Nanobody mutations against a TFIIEalpha/SarR/Rpc3 HTH domain-containing protein

The target is a protein containing a TFIIEalpha/SarR/Rpc3 helix-turn-helix (HTH) domain. Its site is mostly helical, with a hydrophobic patch bordered by charged side chains.

Target sequence: MKKLFVKALINVFGMDKEDAVAVARTVENVFDGKEEVEDMSIDKHVRSLFYELHRERLLKLRREEYKKKGKYIRKYYWSFNYEAIREEAYREHKEDEYRIYHRLPESAWLVHSYTT

Starting nanobody (VHH): QVQLQESGGGLVQPGGSLRLSCAASGFNMRLYVISWVRQAPGEGREWVSYIIVIGGDKYYADSVKGRFTIARDNVKNTLYLLMDSLKSDDTAVYYCARQPIVYLEELNKFEGLVWGQGTQVTVSS

Co-folded model of the target and the binder:
Amino acid sequence: MKKLFVKALINVFGMDKEDAVAVARTVENVFDGKEEVEDMSIDKHVRSLFYELHRERLLKLRREEYKKKGKYIRKYYWSFNYEAIREEAYREHKEDEYRIYHRLPESAWLVHSYTT
Amino acid sequence: QVQLQESGGGLVQPGGSLRLSCAASGFNMRLYVISWVRQAPGEGREWVSYIIVIGGDKYYADSVKGRFTIARDNVKNTLYLLMDSLKSDDTAVYYCARQPIVYLEELNKFEGLVWGQGTQVTVSS
């Protein structure tokens, strides 16, 4: 799974391999072998990373609700989206070119996306 | 090709202003910290300012706080350093640098960074 997660990070974010390994190691260390981790237990900038991974479907976010002392309490739990990670890791080069071409280029992709 | 290209350096008088630009290409900034680092003659490298791209948080070294402003233009994929009230102590080569957000706590090690070529800023009467 670590190798697949690294490959998914490269394909989705256009990261250098070494940087993707560092991101993967950081994420896996937060889980520390657990299947889920509570959102509020994660440091601020690591949490921002988790939300970006969630936006790209690589992590899942589960909500839990319960009532305590007359108030509704909501807790959020992170987990790996193994199906999406596998899908992104195995995406072929032709698919990657198609995705780059048809992605919304609001971010940093103007030079790359529009030259094809 | 990941590239960072600085521009906007030059010779200015004390009290003057400059705007440095860092044009970035070939990568998605989302999971990176982008920063300005300077190196004065005979000195080690010094973090000047950085931006954590997700969330947009900005940081300034105490030596430049209130005088320098970091700004980002997502459409142009360009980082700026607006330098006001320049002093002779600001004379240095200014570099733009990229590092993964997961290395933020190791800023002073200057490891794992992709560097631009640098632009010379000289503050002299």
């Amino acid at each position: 799974m670590k190798k697949l997660f690294v490959k998914a990070l490269i394909n989705v974010f256009g990261m250098d391999k070494e940087d993707a390994v560092a991101v993967a190691r950081t994420v896996e260390n937060v889980f520390d072998g657990k299947e889920e981790v509570e959102d509020m237990s994660i440091d601020k900038h690591v949490r921002s990373l988790f939300y970006e991974l969630h936006r790209e479907r690589l992590l899942k976010l589960r909500r839990e609700e319960y009532k305590k002392k007359g108030k509704y309490i909501r807790k959020y739990y992170w987990s790996f989206n193994y199906e999406a990670i596998r899908e992104e890791a195995y995406r072929e080069h032709k698919e990657d070119e198609y995705r780059i071409y048809h992605r919304l280029p609001e971010s940093a992709w103007l030079v790359h996306s529009y030259t094809t | 090709q990941v590239q960072l290209q600085e521009s906007g350096g030059g010779l200015v008088q004390p009290g003057g202003s400059l705007r440095l630009s860092c044009a970035a290409s070939g990568f998605n900034m989302r999971l990176y910290v982008i920063s300005w680092v300077r190196q004065a003659p005979g000195e080690g490298r010094e973090w000047v300012s950085y931006i954590i791209v997700i969330g947009g948080d900005k940081y300034y070294a105490d030596s430049v706080k209130g005088r320098f402003t970091i700004a980002r233009d997502n459409v142009k994929n360009t980082l700026y350093l607006l330098m006001d009230s320049l002093k002779s102590d600001d004379t240095a080569v200014y570099y733009c640098a990229r590092q993964p957000i997961v290395y933020l706590e190791e800023l002073n090690k200057f490891e794992g960074l992709v560097w631009g070529q640098g632009t010379q800023v000289t503050v002299s009467s």

Numbering runs sequentially along each chain, without an antibody scheme. At the start, binder L31 sits among target F13, M15, L49 and E52. Binder R30 forms salt bridges with target E52 and E56, binder R98 with target D16 and D19, and binder D57 with target K44. All structures and effects described here are predictions from a model, untested by experiment. Each mutant is made from and compared with the reference, the best design so far.

1. R30N+L31M+I54R is far inferior to the starting design by the score. No reliable pose emerges, so the new contacts are unknown. In CDR1, neutral asparagine cannot replace R30's salt bridges to target E52 and E56, a plausible cost, though the changes to the packing residues L31 and I54 may also contribute.

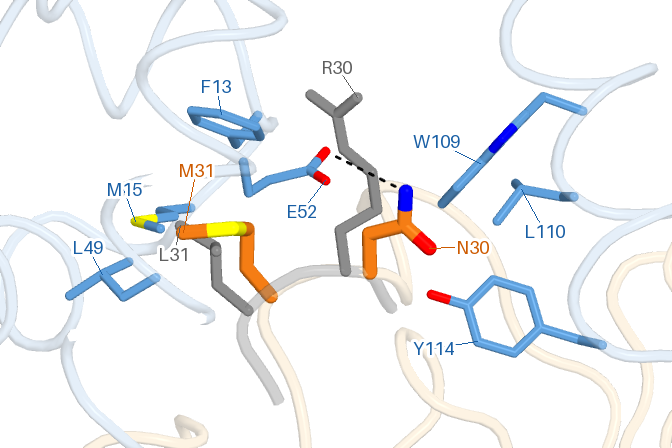
Binder L31M and R30N near target F13, M15, L49 and E52, with old side chains gray, new ones orange and target residues blue. Throughout, dashed lines are the polar contacts of just the one model drawn; the discussion ignores those that don't recur across predictions.

2. N28L+L31V+I54K comes out far behind in the prediction. The model cannot place this mutant with confidence. Valine may be too short to fill L31's place against target F13, M15 and L49, while lysine puts a flexible, charged chain where I54 of CDR2 rests on target S48 and E52.

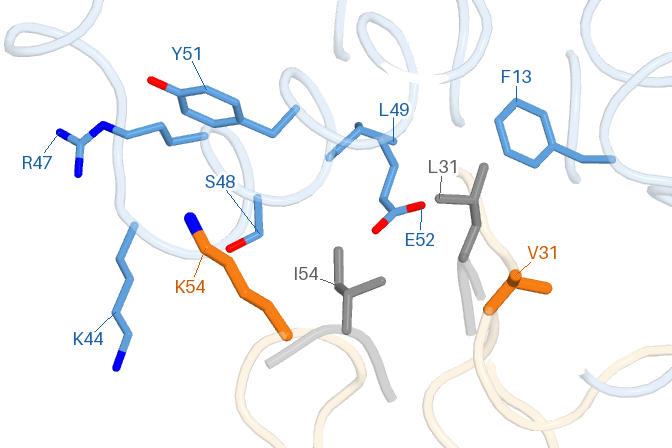
Binder L31V and I54K, laid onto the reference pose, with target F13, S48, L49 and E52.

3. N28S+I54V+P100L is predicted to stabilize the complex and becomes the reference. In CDR3, L100 keeps proline's contact with target D19 and also reaches target V23. Binder V54 still lies against target S48 and E52, position 28 still grazes target F13, and binder Y32 loses its packing with target M15. The added hydrophobic contact is a reasonable explanation, but no mutation is isolated.

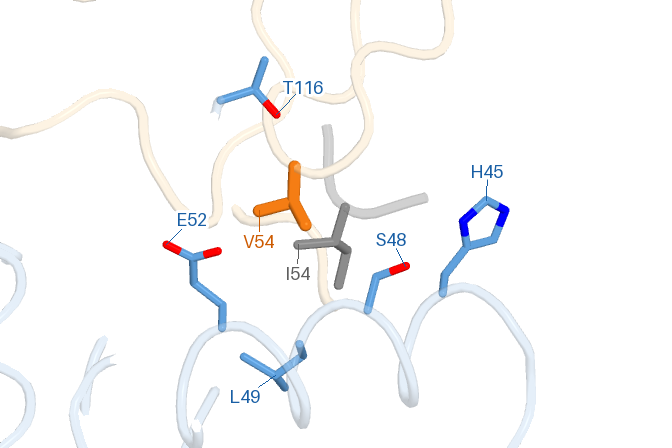
Binder I54V beside target H45, S48, L49 and E52.

4. Y32L+V54Q+G56W is predicted to be severely damaging. Its binding geometry is unresolved. Leucine lacks the hydroxyl that lets binder Y32 hydrogen-bond to target D19. In CDR2, a longer, polar Q54 may pack poorly, and tryptophan adds bulk where G56 has no lasting contact.

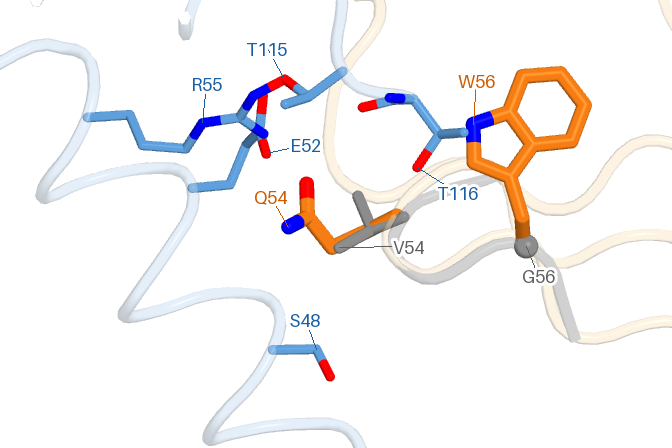
Binder V54Q and G56W, laid onto the reference pose, near target S48, E52 and R55.

5. K58T+Q99L+L107I comes out ahead in the prediction, and all three mutations are carried forward. Neither position 58 in CDR2 nor 99 and 107 in CDR3 touch the target consistently, before or after. The pose shifts, perhaps through altered loop shape, but direct contacts do not explain the gain.

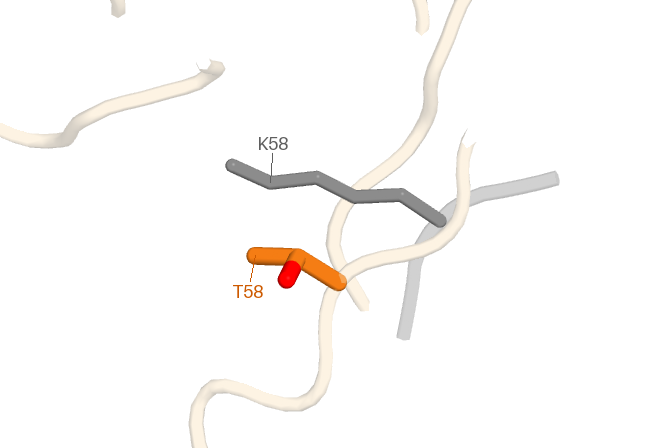
Binder K58T, with no target residue close enough to be drawn.

6. Y32T+V102Y+Y103N is predicted to destabilize the complex greatly. Binder T32 loses the hydrogen bond to target D19, and binder N103 leaves target A22. The larger Y102 keeps target V23 and T26 but trades A22 for V46 and L49. As the pose moves, binder V54 loses target S48 and binder L100 loses target V23. The tyrosine's new reach apparently cannot offset these losses.

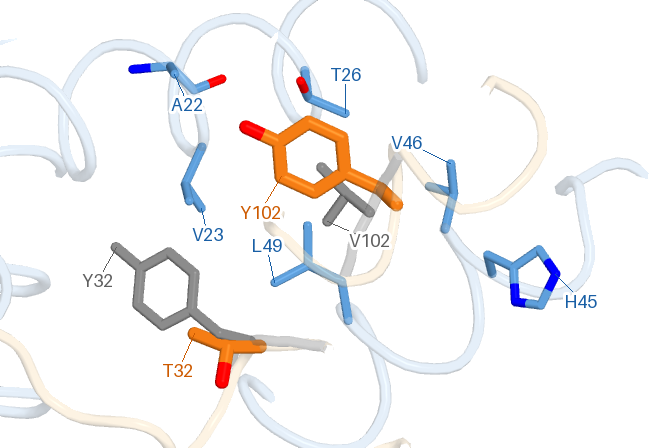
Binder V102Y and Y32T, with the old binder laid onto the new pose, near target A22, V23, T26, V46 and L49.

7. By the score, S28N+L31Y+V53Y is far inferior. There is no trustworthy pose to inspect. In the reference, binder S28 hydrogen-bonds to target E106 and binder V53 only brushes target L110. Either tyrosine could crowd the interface, particularly Y31, which brings a ring and hydroxyl to a largely nonpolar patch.

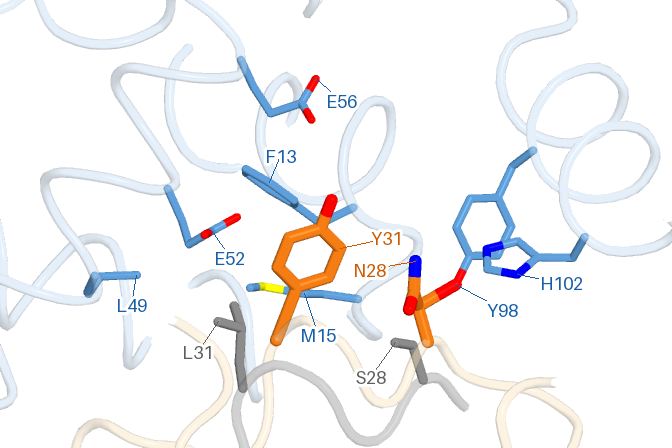
Binder L31Y and S28N with target F13, M15, L49 and E52.

8. G26S+G55N+F110L is predicted to be tolerated, with no clear gain, so the reference stays. Binder position 26 still skims target G14, position 55 exchanges a faint contact with target Y114 for one with S48, and position 110 remains uninvolved. The shifted pose brings binder R30 near the similarly charged target R55, without evident net cost.

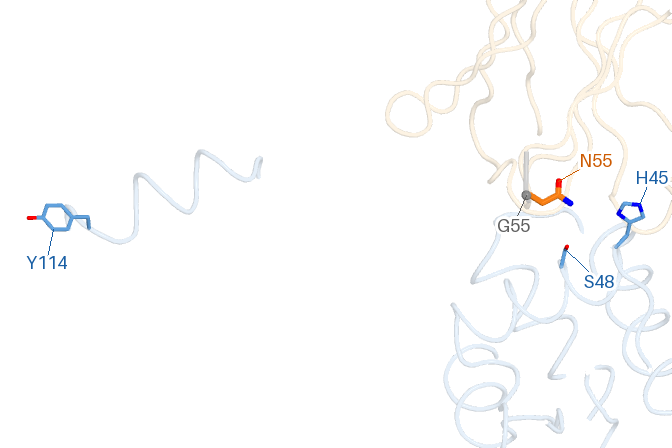
Binder G55N near target H45, S48 and Y114.

9. L31G+V54L+L100V falls far behind in the prediction. Without a side chain, binder G31 only grazes target F13 and M15 and loses L49 and E52. Binder L54 swaps target S48 for F13, and the shorter V100 no longer reaches target V23. In the shifted pose, binder Y32 gains packing with target M15 and a hydrogen bond to the target D16 backbone, seemingly too little to replace the lost hydrophobic burial.

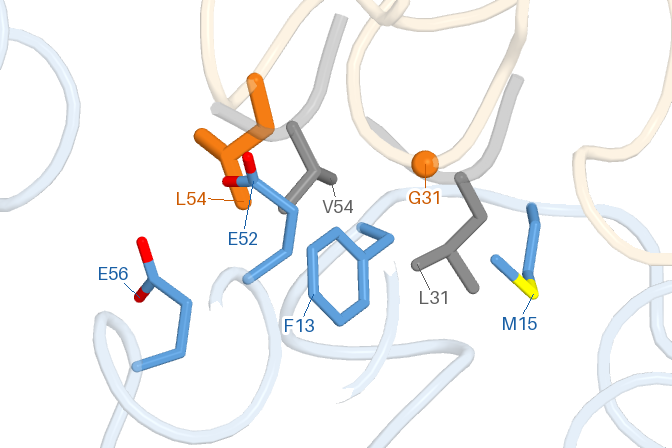
Binder V54L and L31G, with the old binder laid onto the new pose, beside target F13, M15, E52 and E56.

10. S28N+V53T+V54I comes out about level in the prediction and is not kept. Binder N28 gives up the hydrogen bond to target E106 for light contact with target F13 and Y101, and T53 loses a marginal contact. Binder I54 covers target S48 and E52 as valine does, suggesting that either branched side chain serves.

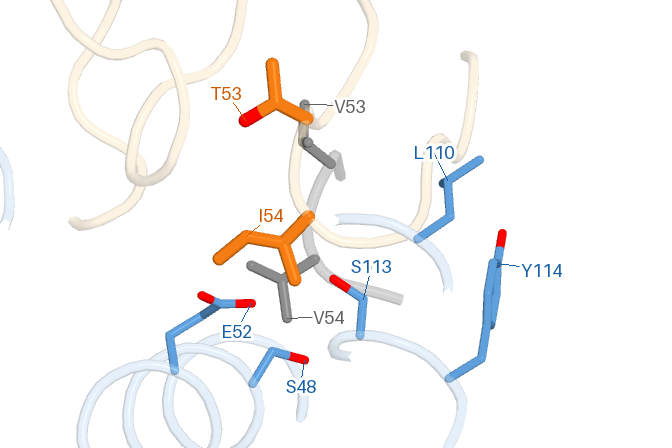
Binder V54I and V53T near target S48, E52 and L110.

11. G26S+G55N+G112A is superior by the score and becomes the reference. The pose adjusts: binder S26 makes a backbone hydrogen bond to target Y101, binder S28 settles against target F13, and binder N55 lightly meets target K44 and S48. A112 in CDR3 has no persistent contact. Mutant 8 shares the first two mutations without a gain, so A112 may help indirectly, or F110L may have masked a benefit there.

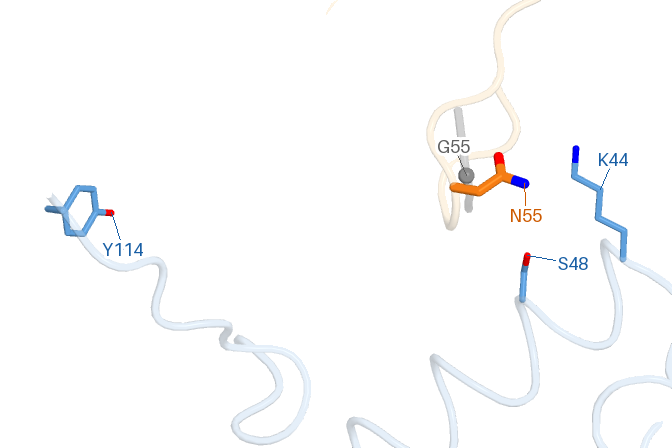
Binder G55N with target K44, S48 and Y114.

12. L31I+V102R+Y103I is predicted to be highly damaging. The model finds no dependable arrangement. Arginine probably fits poorly where the compact binder V102 meets target A22, V23 and T26. The two isoleucines also reshape side chains that pack against the target, so the cause cannot be assigned.

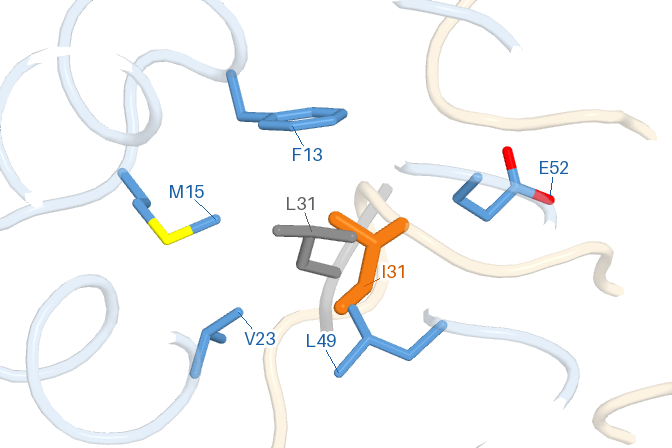
Binder L31I among target F13, M15, V23, L49 and E52.

13. For S26D+Y32L+I101E, the prediction is a strongly destabilized complex. The pose is uncertain. Leucine again removes the hydrogen-bond donor for target D19, and glutamate replaces binder I101, which rests on target H45. Two added negative charges may also be unwelcome near a site bearing several carboxylates.

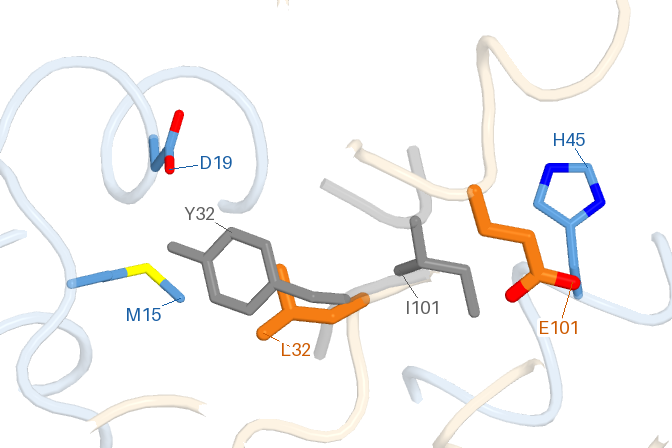
Binder I101E and Y32L, laid onto the reference pose, with target M15, D19 and H45.

14. L31W+N55Q+E105S comes out far behind in the prediction. Binder W31 reaches target V23 and L53 but leaves E52, binder Q55 lies against target K44 and H45, and position 105 stays out of contact. The large indole may force the accompanying shift, in which binder S28, R30 and L104 lose packing with target F13, E56 and H45, respectively, and R30 approaches target R55. New local contacts can come at the expense of their neighbors.

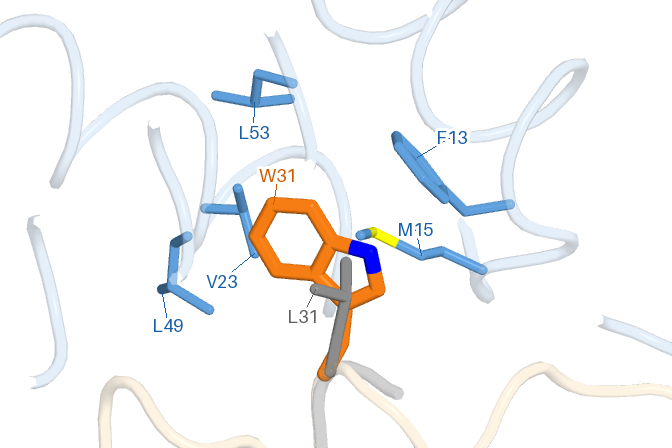
Binder L31W, with the old binder laid onto the new pose, among target F13, M15, V23, L49 and L53.

15. S26G+M29I+I101V is about equal by the score, leaving the reference in place. Binder G26 loses the hydrogen bond to target Y101, the shorter V101 withdraws from target H45, and position 29 engages nothing on the target consistently. Neither lost contact appears essential.

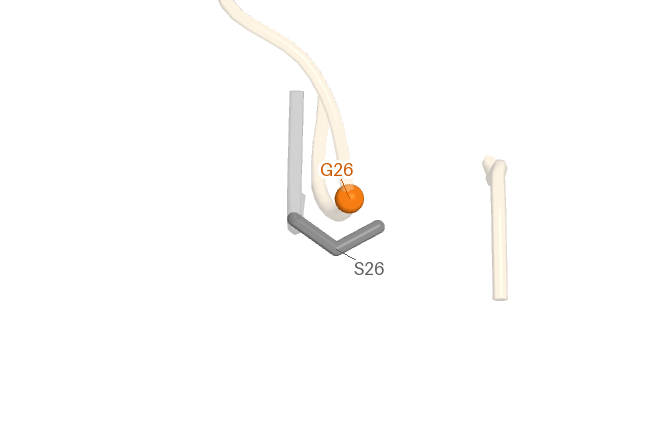
Binder S26G, with the old binder laid onto the new pose and no target residue close enough to be drawn.

16. S26F+L31I+I101Q is predicted to destabilize the complex substantially. Binder I31 loses target L49, F26 lacks the bond to target Y101, and Q101 only skims target H45 and S48. Binder R30 loses packing and nears target R55, while the salt bridge from binder D57 to target K44 breaks. Since mutant 15 tolerates similar losses at 26 and 101, isoleucine's different branching is a suspect, although phenylalanine and glutamine could carry their own costs.

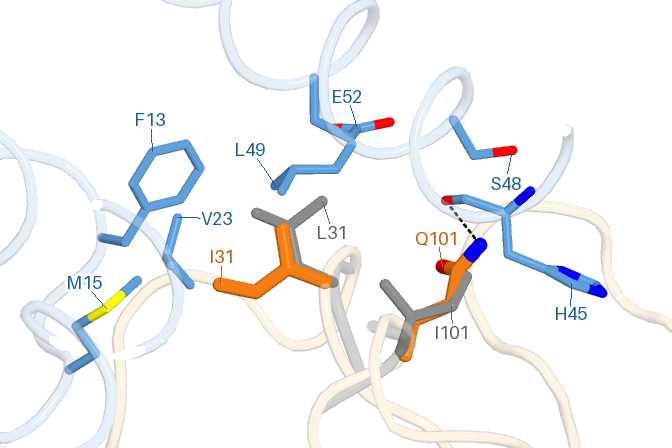
Binder L31I and I101Q, with the old binder laid onto the new pose, near target F13, M15, H45, S48 and L49.

17. L31F+Y32N+I101Y is far inferior by the score. Binder F31 retains leucine's partners, and binder Y101 adds a hydrogen bond to the backbone of target H45. However, binder N32 loses target D19, and the shifted pose separates binder S28 from target F13 and breaks binder D57's bridge to target K44. Those losses probably outweigh the new bond.

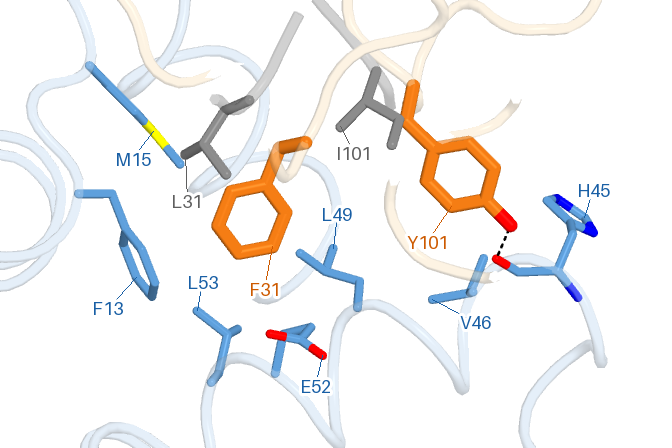
Binder L31F and I101Y with target F13, M15, H45, L49 and E52.

18. S26G+I34M+V54A is predicted to be tolerated but offers no advantage, and is not adopted. Binder A54 still contacts target S48 and E52, and position 34 stays off the interface. Binder N55 now packs against and hydrogen-bonds to target S48, possibly compensating as position 26 loses its bond to target Y101 and S28 its packing with target F13.

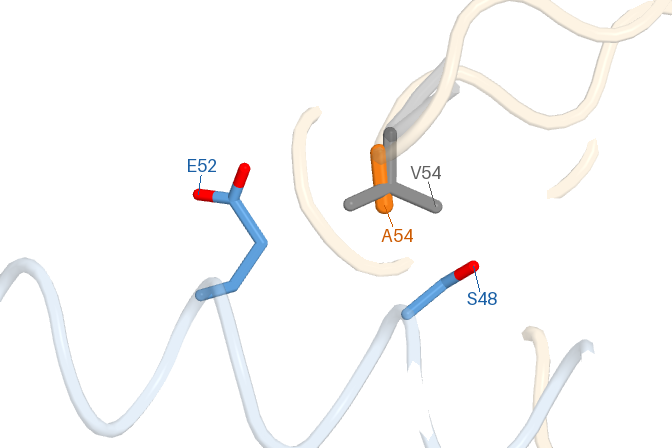
Binder V54A beside target S48 and E52.

The best design is mutant 11, which comes out far ahead of the start in the prediction. It carries G26S+N28S+I54V+G55N+K58T+Q99L+P100L+L107I+G112A, and its interface is modelled with confidence.

Final sequence: QVQLQESGGGLVQPGGSLRLSCAASSFSMRLYVISWVRQAPGEGREWVSYIIVVNGDTYYADSVKGRFTIARDNVKNTLYLLMDSLKSDDTAVYYCARLLIVYLEEINKFEALVWGQGTQVTVSS

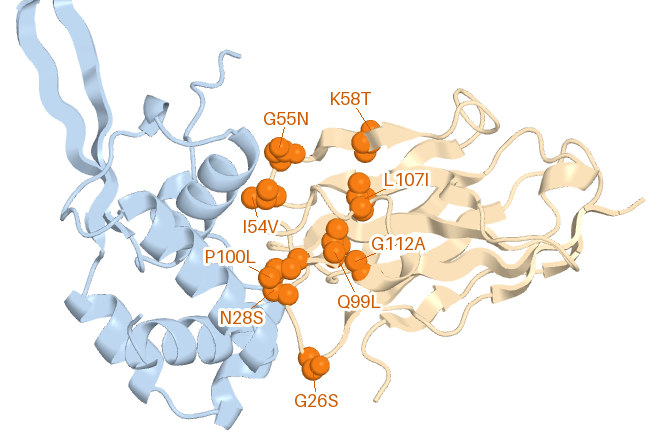
The final complex, with the target pale blue, the binder pale orange and side chains that differ from the start as orange spheres.

The predictions favor a binder that preserves its CDR1 core: leucine at 31 for target F13, M15 and L49, tyrosine at 32 for target D19, and arginine at 30 for target E52 and E56. Binder R98 and D57 supply further salt bridges, though neither is varied. In CDR3, the favored side chains are hydrophobic, with L100, V102 and Y103 covering the target helix from D19 to T26. Binder position 54 accepts alanine, valine or isoleucine, whereas leucine, glutamine, lysine and arginine appear there only in mutants that fall far behind.

Every mutant that replaces binder L31, Y32 or the V102 and Y103 pair also falls far behind, always with other mutations present, so individual blame remains an inference. The predictions favor leaving those anchors intact, avoiding added bulk or charge on the hydrophobic patches, and seeking gains at the interface edge and in the supporting loops.